# Side-chain choices in an antibody against ribosomal protein uL23

The target is large ribosomal subunit protein uL23 from unclassified Actinomycetota: MKDPRDIIISPIVSEKSYAAVEQKQYSFYIDPRVDKEEVKKAFEKIFNVTVLSVNTINVKAKPKRLGKSTGYSARMKKAIVKVGKKDKIDFFESTV

The starting antibody Fv, numbered sequentially along each chain: VH: QVQLVQSGAEVKKPGSSVKVSCKASGGTFYLSSVSWVRQAPGQGLEWMGRIFPALGFRNYAQKFQGRVTITADESTSTAYMELSSLRSEDTAVYYCASQRRTEDDNYDTELIWGQGTMVTVSS VL: DIQMTQSPSSLSASVGDRVTITCRASQGTNNFYAWYQQKPGKAPKLLIYDVSNLATGVPSRFSGSGSGTDFTFTISSLQPEDIATYYCQQREGDKRTFGGGTKVEIK

Predicted complex (target, then binder):
Amino acid sequence: MKDPRDIIISPIVSEKSYAAVEQKQYSFYIDPRVDKEEVKKAFEKIFNVTVLSVNTINVKAKPKRLGKSTGYSARMKKAIVKVGKKDKIDFFESTV
Amino acid sequence: QVQLVQSGAEVKKPGSSVKVSCKASGGTFYLSSVSWVRQAPGQGLEWMGRIFPALGFRNYAQKFQGRVTITADESTSTAYMELSSLRSEDTAVYYCASQRRTEDDNYDTELIWGQGTMVTVSS
Amino acid sequence: DIQMTQSPSSLSASVGDRVTITCRASQGTNNFYAWYQQKPGKAPKLLIYDVSNLATGVPSRFSGSGSGTDFTFTISSLQPEDIATYYCQQREGDKRTFGGGTKVEIK
């Protein structure tokens, strides 16, 4: 299994993603080359939680400018991870 | 038993920087975020930001964006808060805090605090 | 951003009295409110999280309630060791906001 640090890239911070935390659903950008089972194992290892489901979404690369030239942002993949009702993801839910 | 031990008091001049350390012993440093809260003399608590060391995720209060840098060193189980361009109003006790997790209780409500680090900014 | 108004700023009460502290948010409907106790020269201590849940080891004389923008912290029977400053705190997304504090003294 890949190192969880190589799979889980960054949290998705938005009004929508934080609203979903009440339903124990957490959104992250992940390595586009991994499948749902690898995401599940990585989350269970790093957060010590029980993953109930994983949904993944491919994120369209966006054009961007570098001086006079143009290019595209790196391809990205989102994961929406649902965990058990007793579990918490510390980064989203720590009191302080 | 998790404990958080902070570096000692510091006296700094305006315009300089300070870096406060917060060393965790025991427990789940790798798996728990470390948050920073300060308190000016006679004043209330003020949240500064936090880091999730395992993944390096950070967020900062808007007030400190651009002046604060929060980091962690997993090999020493130590988090750091660096505040730059110091002013006299930055005189405060700086606390680190972390919420413990256990395998028996996937989320423990016990919030552990460091002892505080007094930082005095004066000319 | 959410602004937190905590009242009163201070109070004095006798041992055995019921003490009530309120915290009002400028907006919001979430229930991620916490209450902290801080004694002079010490770090804060979490007492209550998510409005009404007691943190581990916190005596049952402490309680919390509320909804919407109005939240209440109660000490049912004030004890001498409860001399402290109390803070409410709300979290929303990646932000945490403390109230201004209430200093509780014994007459």
């Amino acid at each position: 299994m890949k190192d969880p640090r190589d799979i889980i890239i960054s949290p998705i911070v938005s009004e929508k993603s934080y609203a979903a935390v009440e339903q124990k659903q957490y959104s992250f950008y992940i390595d586009p080359r991994v499948d749902k089972e690898e995401v599940k194992k990585a989350f269970e290892k790093i957060f010590n939680v029980t993953v109930l489901s994983v949904n993944t979404i491919n994120v369209k690369a966006k054009p961007k400018r570098l001086g006079k030239s143009t290019g595209y942002s790196a391809r990205m993949k989102k994961a929406i991870v649902k965990v058990g009702k007793k579990d918490k993801i510390d980064f989203f839910e720590s009191t302080v | 038993q998790v404990q958080l031990v902070q570096s000692g008091a510091e006296v700094k001049k305006p315009g300089s920087s300070v870096k406060v350390s917060c060393k965790a012993s025991g427990g789940t440093f790798y798996l728990s975020s470390v948050s920073w809260v300060r308190q000016a003399p006679g004043q209330g608590l003020e949240w500064m930001g936090r880091i999730f060391p395992a993944l390096g995720f950070r967020n900062y209060a808007q007030k400190f964006q651009g002046r604060v840098t929060i980091t962690a060193d997993e090999s020493t189980s130590t988090a750091y808060m660096e505040l730059s361009s110091l002013r006299s109003e930055d005189t405060a006790v700086y606390y680190c805090a972390s919420q413990r997790r256990t395998e028996d209780d996937n989320y423990d409500t016990e919030l552990i605090w460091g002892q505080g680090t007094m930082v005095t900014v004066s000319s | 951003d959410i602004q937190m108004t905590q009242s009163p700023s201070s109070l004095s009460a006798s041992v055995g009295d019921r003490v009530t502290i309120t915290c009002r948010a400028s907006q919001g409907t979430n229930n991620f409110y916490a209450w902290y106790q801080q004694k002079p020269g010490k770090a804060p201590k979490l007492l209550i999280y998510d409005v009404s849940n007691l943190a581990t080891g916190v005596p049952s004389r402490f309680s919390g309630s509320g909804s919407g923008t109005d939240f209440t912290f109660t000490i049912s029977s004030l004890q001498p060791e409860d001399i402290a400053t109390y803070y409410c705190q709300q979290r929303e997304g990646d932000k945490r906001t403390f109230g201004g504090g209430t200093k509780v003294e014994i007459k």

All structures and changes in binding here are predictions, not measurements.

## 1. Heavy p.Leu31Thr

Neither the heavy p.Leu31Thr mutant nor the template (the best design so far, here the starting one) is predicted to be the better binder. In CDR-H1, leucine and the smaller, polar threonine alike only graze target Ile46 and Asp90, so little seems at stake. Leucine stays.

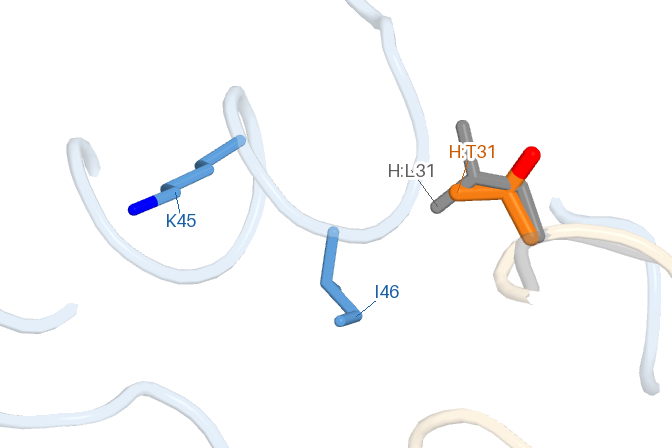
Heavy p.Leu31Thr, with the old side chain gray, the new one orange, and target Lys45 and Ile46 blue. Throughout, dashed lines are the polar contacts of just the one model drawn; only those that persist from model to model count as bonds in the text.

## 2. Heavy p.Leu31Met

Predicted affinity following heavy p.Leu31Met turns out essentially unchanged. Flexible methionine rests against target Asn48, whereas leucine only skims Ile46 and Asp90. Packing against a polar residue probably offers little hydrophobic reward, and the mutation is dropped.

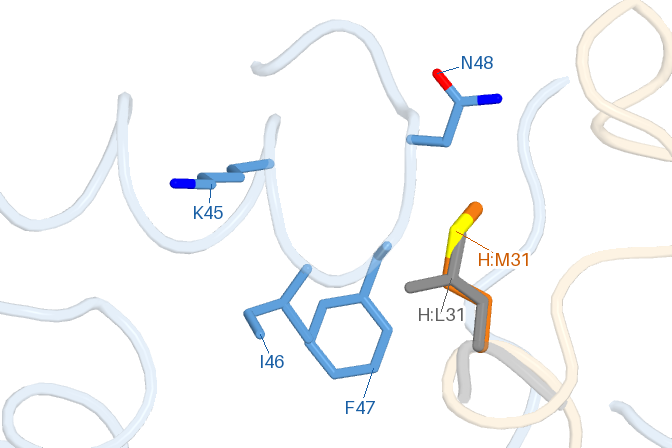
Heavy p.Leu31Met with target Ile46, Phe47 and Asn48.

## 3. Heavy p.Phe57Trp

The heavy p.Phe57Trp mutant is modelled as a binder equivalent to the template. In CDR-H2, phenylalanine covers target Ile9, Ser10, Pro11, Phe28 and Phe91. Tryptophan trades the packing against Ile9 and Phe28 for Ile8 and Phe47, and hydrogen-bonds to the Ile9 backbone. Gains and losses apparently balance on this largely nonpolar patch, and phenylalanine is kept.

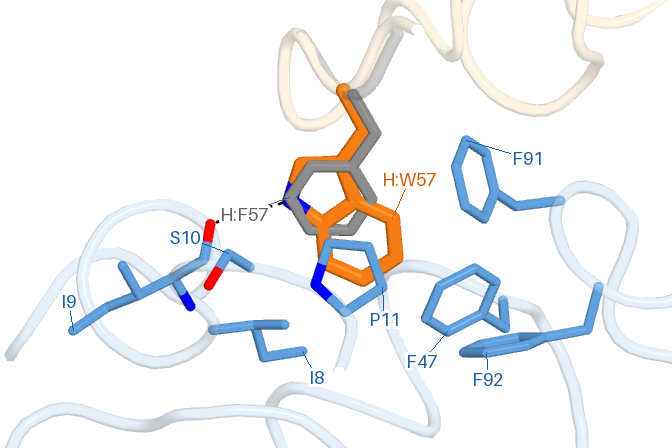
Heavy p.Phe57Trp with target Ile8 to Pro11, Phe47 and Phe91.

## 4. Light p.Gly93Leu

The light p.Gly93Leu mutant is expected to bind better than the template. Glycine in CDR-L3 hardly reaches target Tyr18 and Phe92, while leucine settles against target Val13, Ser14 and Tyr18. Nearby, light Asp94 gains packing against target Val13 and Phe91, and light Arg96 gains a hydrogen bond to the target Thr95 backbone. Burying nonpolar surface, and perhaps seating the loop better, plausibly explains the gain. This mutant becomes the template.

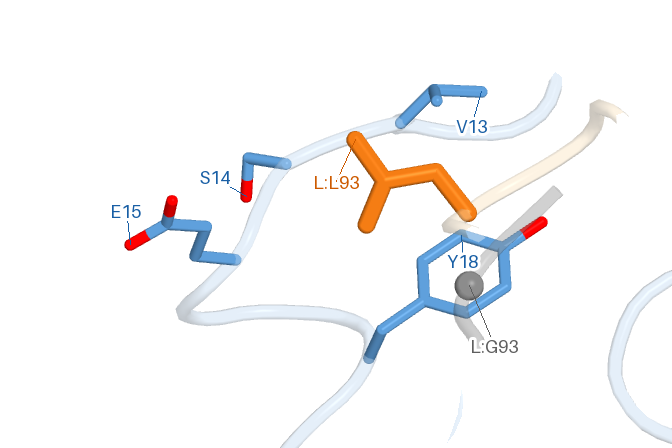
Light p.Gly93Leu with target Val13, Ser14 and Tyr18.

## 5. Heavy p.Arg50Ser

Of the template and the heavy p.Arg50Ser mutant, the better predicted binder is by far the template. This CDR-H2 arginine lies against target Phe91 and hydrogen-bonds to its backbone and to target Ser94. Serine, presumably too short, holds no lasting contact. The antibody shifts, and heavy Gln99 loses a hydrogen bond to target Thr95 while light Asp94 leaves target Phe91. Arginine is retained.

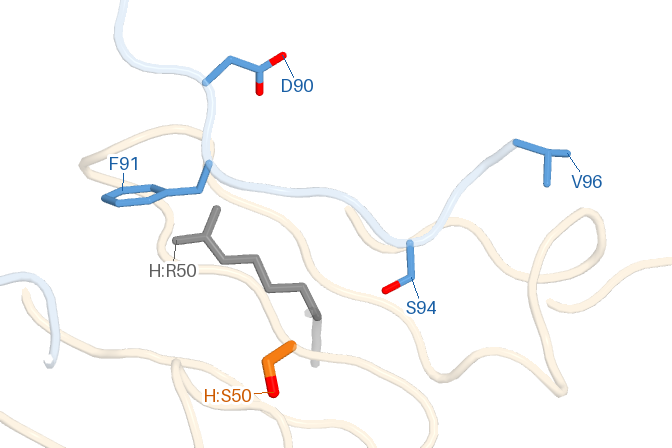
Heavy p.Arg50Ser with target Phe91, Ser94 and Val96.

## 6. Heavy p.Asp105Glu

Computed affinity after heavy p.Asp105Glu is about the same. The CDR-H3 aspartate only brushes target Lys86, and glutamate, though longer, finds no stable partner. An opposite charge nearby does not guarantee a salt bridge. The template stands.

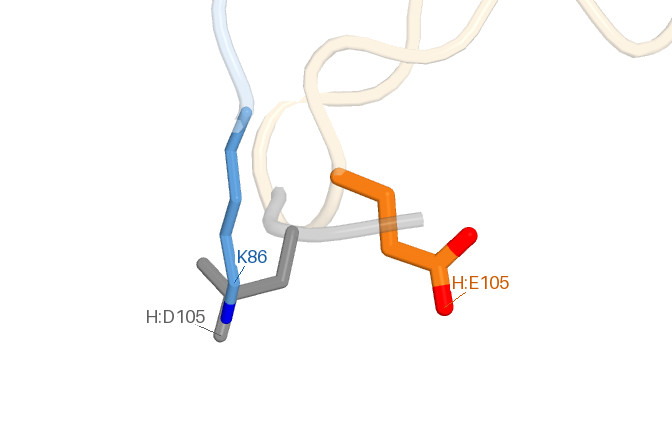
Heavy p.Asp105Glu with target Lys86.

## 7. Heavy p.Arg50Ile

The heavy p.Arg50Ile mutant is modelled as a severely compromised binder. It cannot be placed reliably on the target, so its contacts are unknown. Isoleucine offers nonpolar bulk but cannot reproduce arginine's hydrogen bonds to target Ser94 and the Phe91 backbone. Together with the serine result, this suggests that the site needs reach combined with hydrogen-bond donors. Arginine again stays.

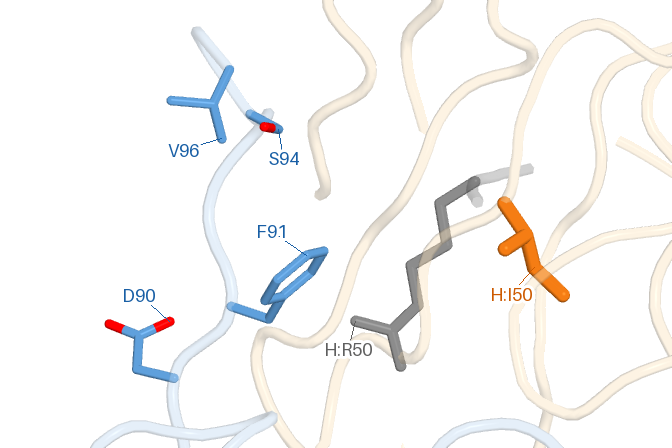
Heavy p.Arg50Ile with target Phe91, Ser94 and Val96.

## 8. Heavy p.Phe52His

The heavy p.Phe52His mutant is expected to bind about as well as the template. Either ring at this CDR-H2 position leans on target Phe47, so a flat face may matter more than strong hydrophobicity. The template keeps phenylalanine.

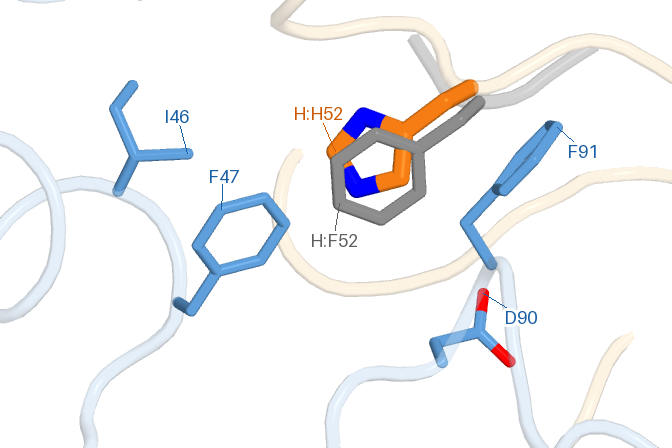
Heavy p.Phe52His with target Ile46, Phe47 and Phe91.

## 9. Heavy p.Leu55Tyr

Between the template and the heavy p.Leu55Tyr mutant, the template is predicted to bind far better. This CDR-H2 leucine nestles among target Arg5, Ile8, Ile46 and Phe47, whereas the mutant yields no trustworthy bound structure. Tyrosine's long, rigid ring and polar hydroxyl may not fit this mostly nonpolar site. Leucine is retained.

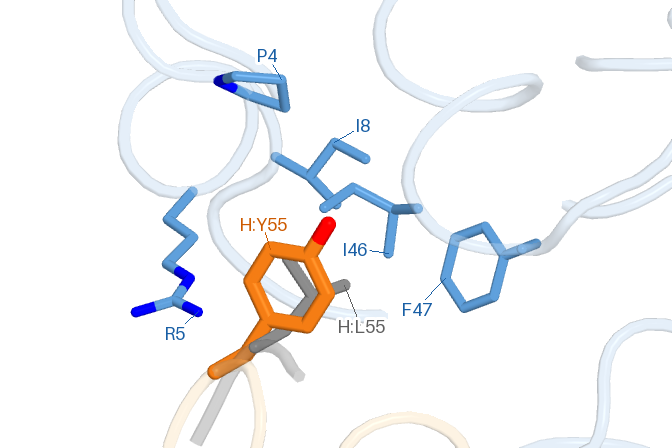
Heavy p.Leu55Tyr with target Arg5, Ile8, Ile46 and Phe47.

## 10. Light p.Leu93Glu

Predicted affinity following light p.Leu93Glu turns out much lower. Leucine covers target Val13, Ser14 and Tyr18, but with glutamate the antibody's placement is uncertain. Burying a carboxylate there is probably costly, and target Glu15 may repel it. Glycine and glutamate both trail leucine, which points to a preference for nonpolar bulk. Leucine stays.

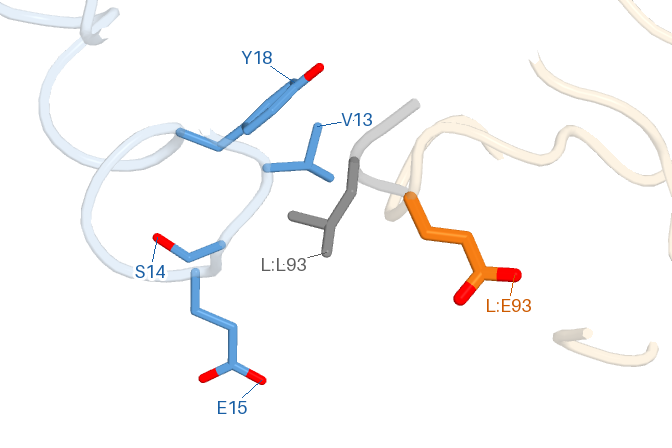
Light p.Leu93Glu, laid onto the template's pose, with target Val13, Ser14, Glu15 and Tyr18.

## 11. Heavy p.Ser33Tyr

The heavy p.Ser33Tyr mutant is computed to be a greatly weakened binder. This CDR-H1 serine hydrogen-bonds to target Asp90 through its hydroxyl and its backbone. Tyrosine gives up those bonds and lies against target Phe91, which light Asp94 no longer contacts. The new packing apparently cannot replace a close polar fit, and serine is kept.

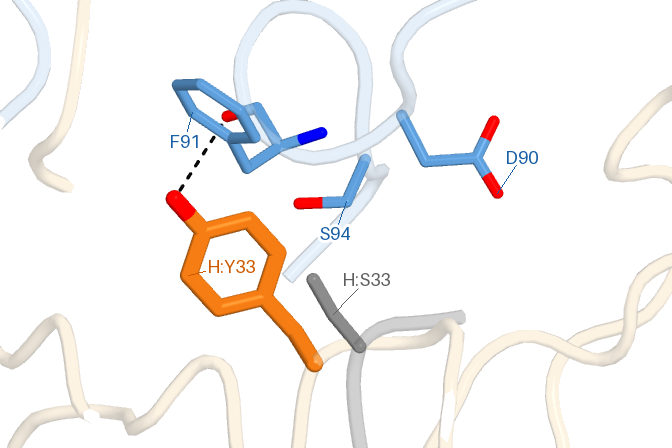
Heavy p.Ser33Tyr with target Asp90, Phe91 and Ser94.

## 12. Light p.Glu92Tyr

The light p.Glu92Tyr mutant is expected to bind better than the template. The CDR-L3 glutamate holds its negative charge close to that of target Glu15. Tyrosine instead lies alongside Glu15 and hydrogen-bonds to it. Relief of repulsion and the new contacts may both help, though this mutant cannot separate them. It becomes the template, carrying light Leu93 with it.

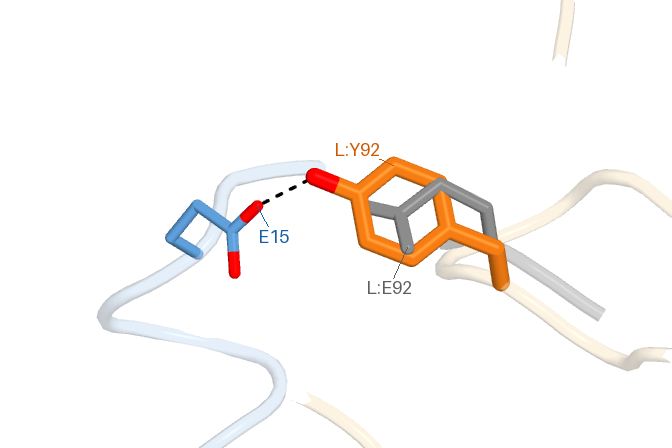
Light p.Glu92Tyr with target Glu15.

## 13. Heavy p.Ala54Val

Of the template and the heavy p.Ala54Val mutant, neither is the better predicted binder. Alanine and valine at this CDR-H2 position both meet target Ile46, but with valine present, heavy Phe52 loses its own contact with that residue. The added bulk may merely redistribute packing. Alanine stays.

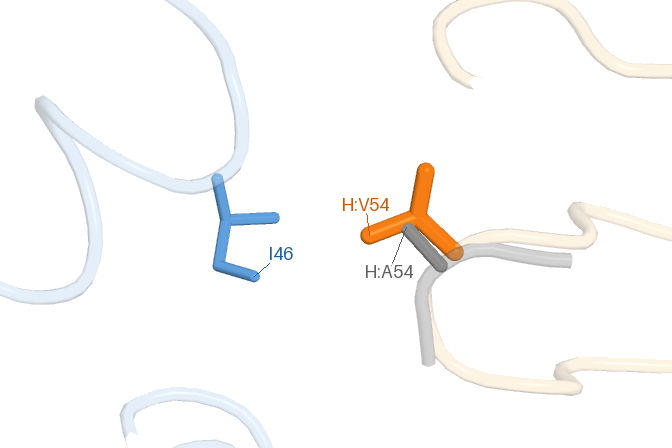
Heavy p.Ala54Val with target Ile46.

## 14. Light p.Phe32Arg

Modelled affinity after light p.Phe32Arg is effectively unchanged. Phenylalanine in CDR-L1 scarcely meets target Glu22, while arginine forms a salt bridge with it. Heavy Arg101 also gains packing against target Asp90. The contacts alone do not explain the lack of benefit, although stripping water from charges can cost as much as pairing them returns. The mutation is dropped.

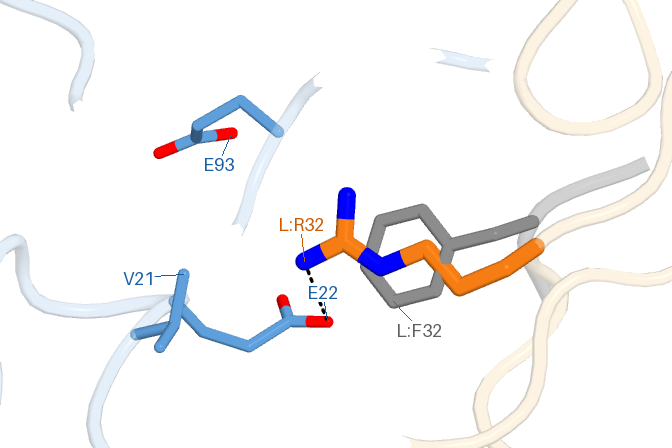
Light p.Phe32Arg with target Val21, Glu22 and Glu93.

## 15. Heavy p.Tyr107Asp

The heavy p.Tyr107Asp mutant behaves in prediction as a binder equivalent to the template. The CDR-H3 tyrosine rests on target Lys88, whereas aspartate makes no persistent contact. Meanwhile, heavy Arg101 gains packing and a salt bridge with target Asp90, which may offset the loss. Tyrosine is retained.

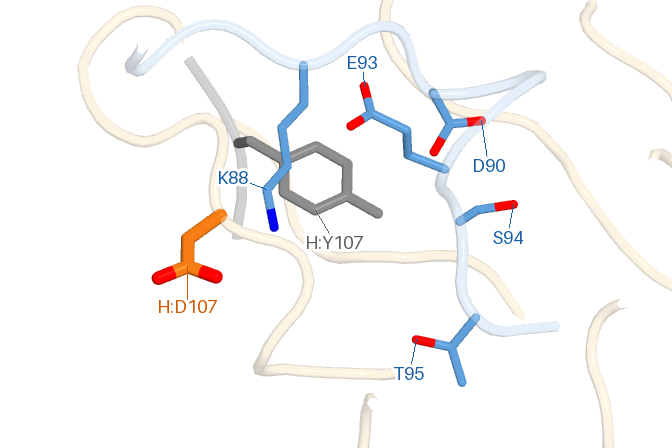
Heavy p.Tyr107Asp with target Lys88, Asp90 and Glu93.

## What uL23 wants from a binder

The best design carries light p.Gly93Leu and p.Glu92Tyr and is predicted to bind far better than the starting antibody, with a confidently modelled interface.

Its sequence: VH: QVQLVQSGAEVKKPGSSVKVSCKASGGTFYLSSVSWVRQAPGQGLEWMGRIFPALGFRNYAQKFQGRVTITADESTSTAYMELSSLRSEDTAVYYCASQRRTEDDNYDTELIWGQGTMVTVSS VL: DIQMTQSPSSLSASVGDRVTITCRASQGTNNFYAWYQQKPGKAPKLLIYDVSNLATGVPSRFSGSGSGTDFTFTISSLQPEDIATYYCQQRYLDKRTFGGGTKVEIK

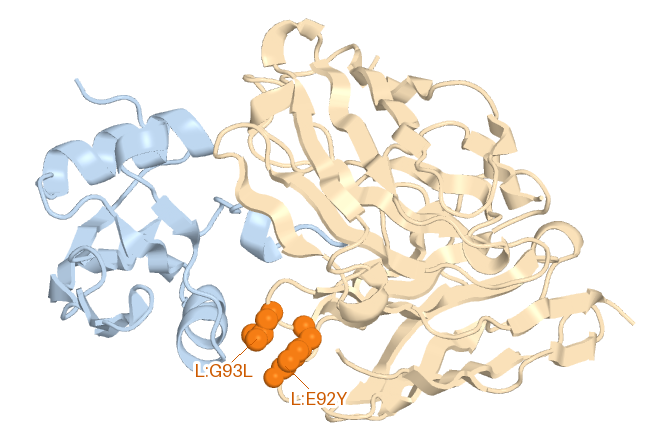
The final complex, with the target pale blue, the antibody pale orange, and light Tyr92 and Leu93 as orange spheres.

On the light chain, the predictions favor a hydrophobic side chain such as leucine at position 93, against target Val13, Ser14 and Tyr18. At position 92 they favor a neutral hydrogen-bond donor such as tyrosine, facing target Glu15. Glutamate is disfavored at both.

On the heavy chain, they favor keeping small, polar Ser33 for target Asp90, long Arg50 for target Phe91 and Ser94, and aliphatic Leu55 for the patch around target Ile8, Ile46 and Phe47. They argue strongly against tyrosine at heavy 33 or 55, and against serine or isoleucine at heavy 50. Heavy 52 and 57 each tolerate the alternative ring tried. Heavy Ser35 and Gln99 and light Gln89 and Arg96 hydrogen-bond to the end of the target chain, but their importance is untested.

Mutations at heavy 31, 54, 105 and 107 and light 32 make little predicted difference, even when a salt bridge appears. Overall, the predictions favor covering nonpolar target surface and avoiding like charges while preserving the existing close polar contacts.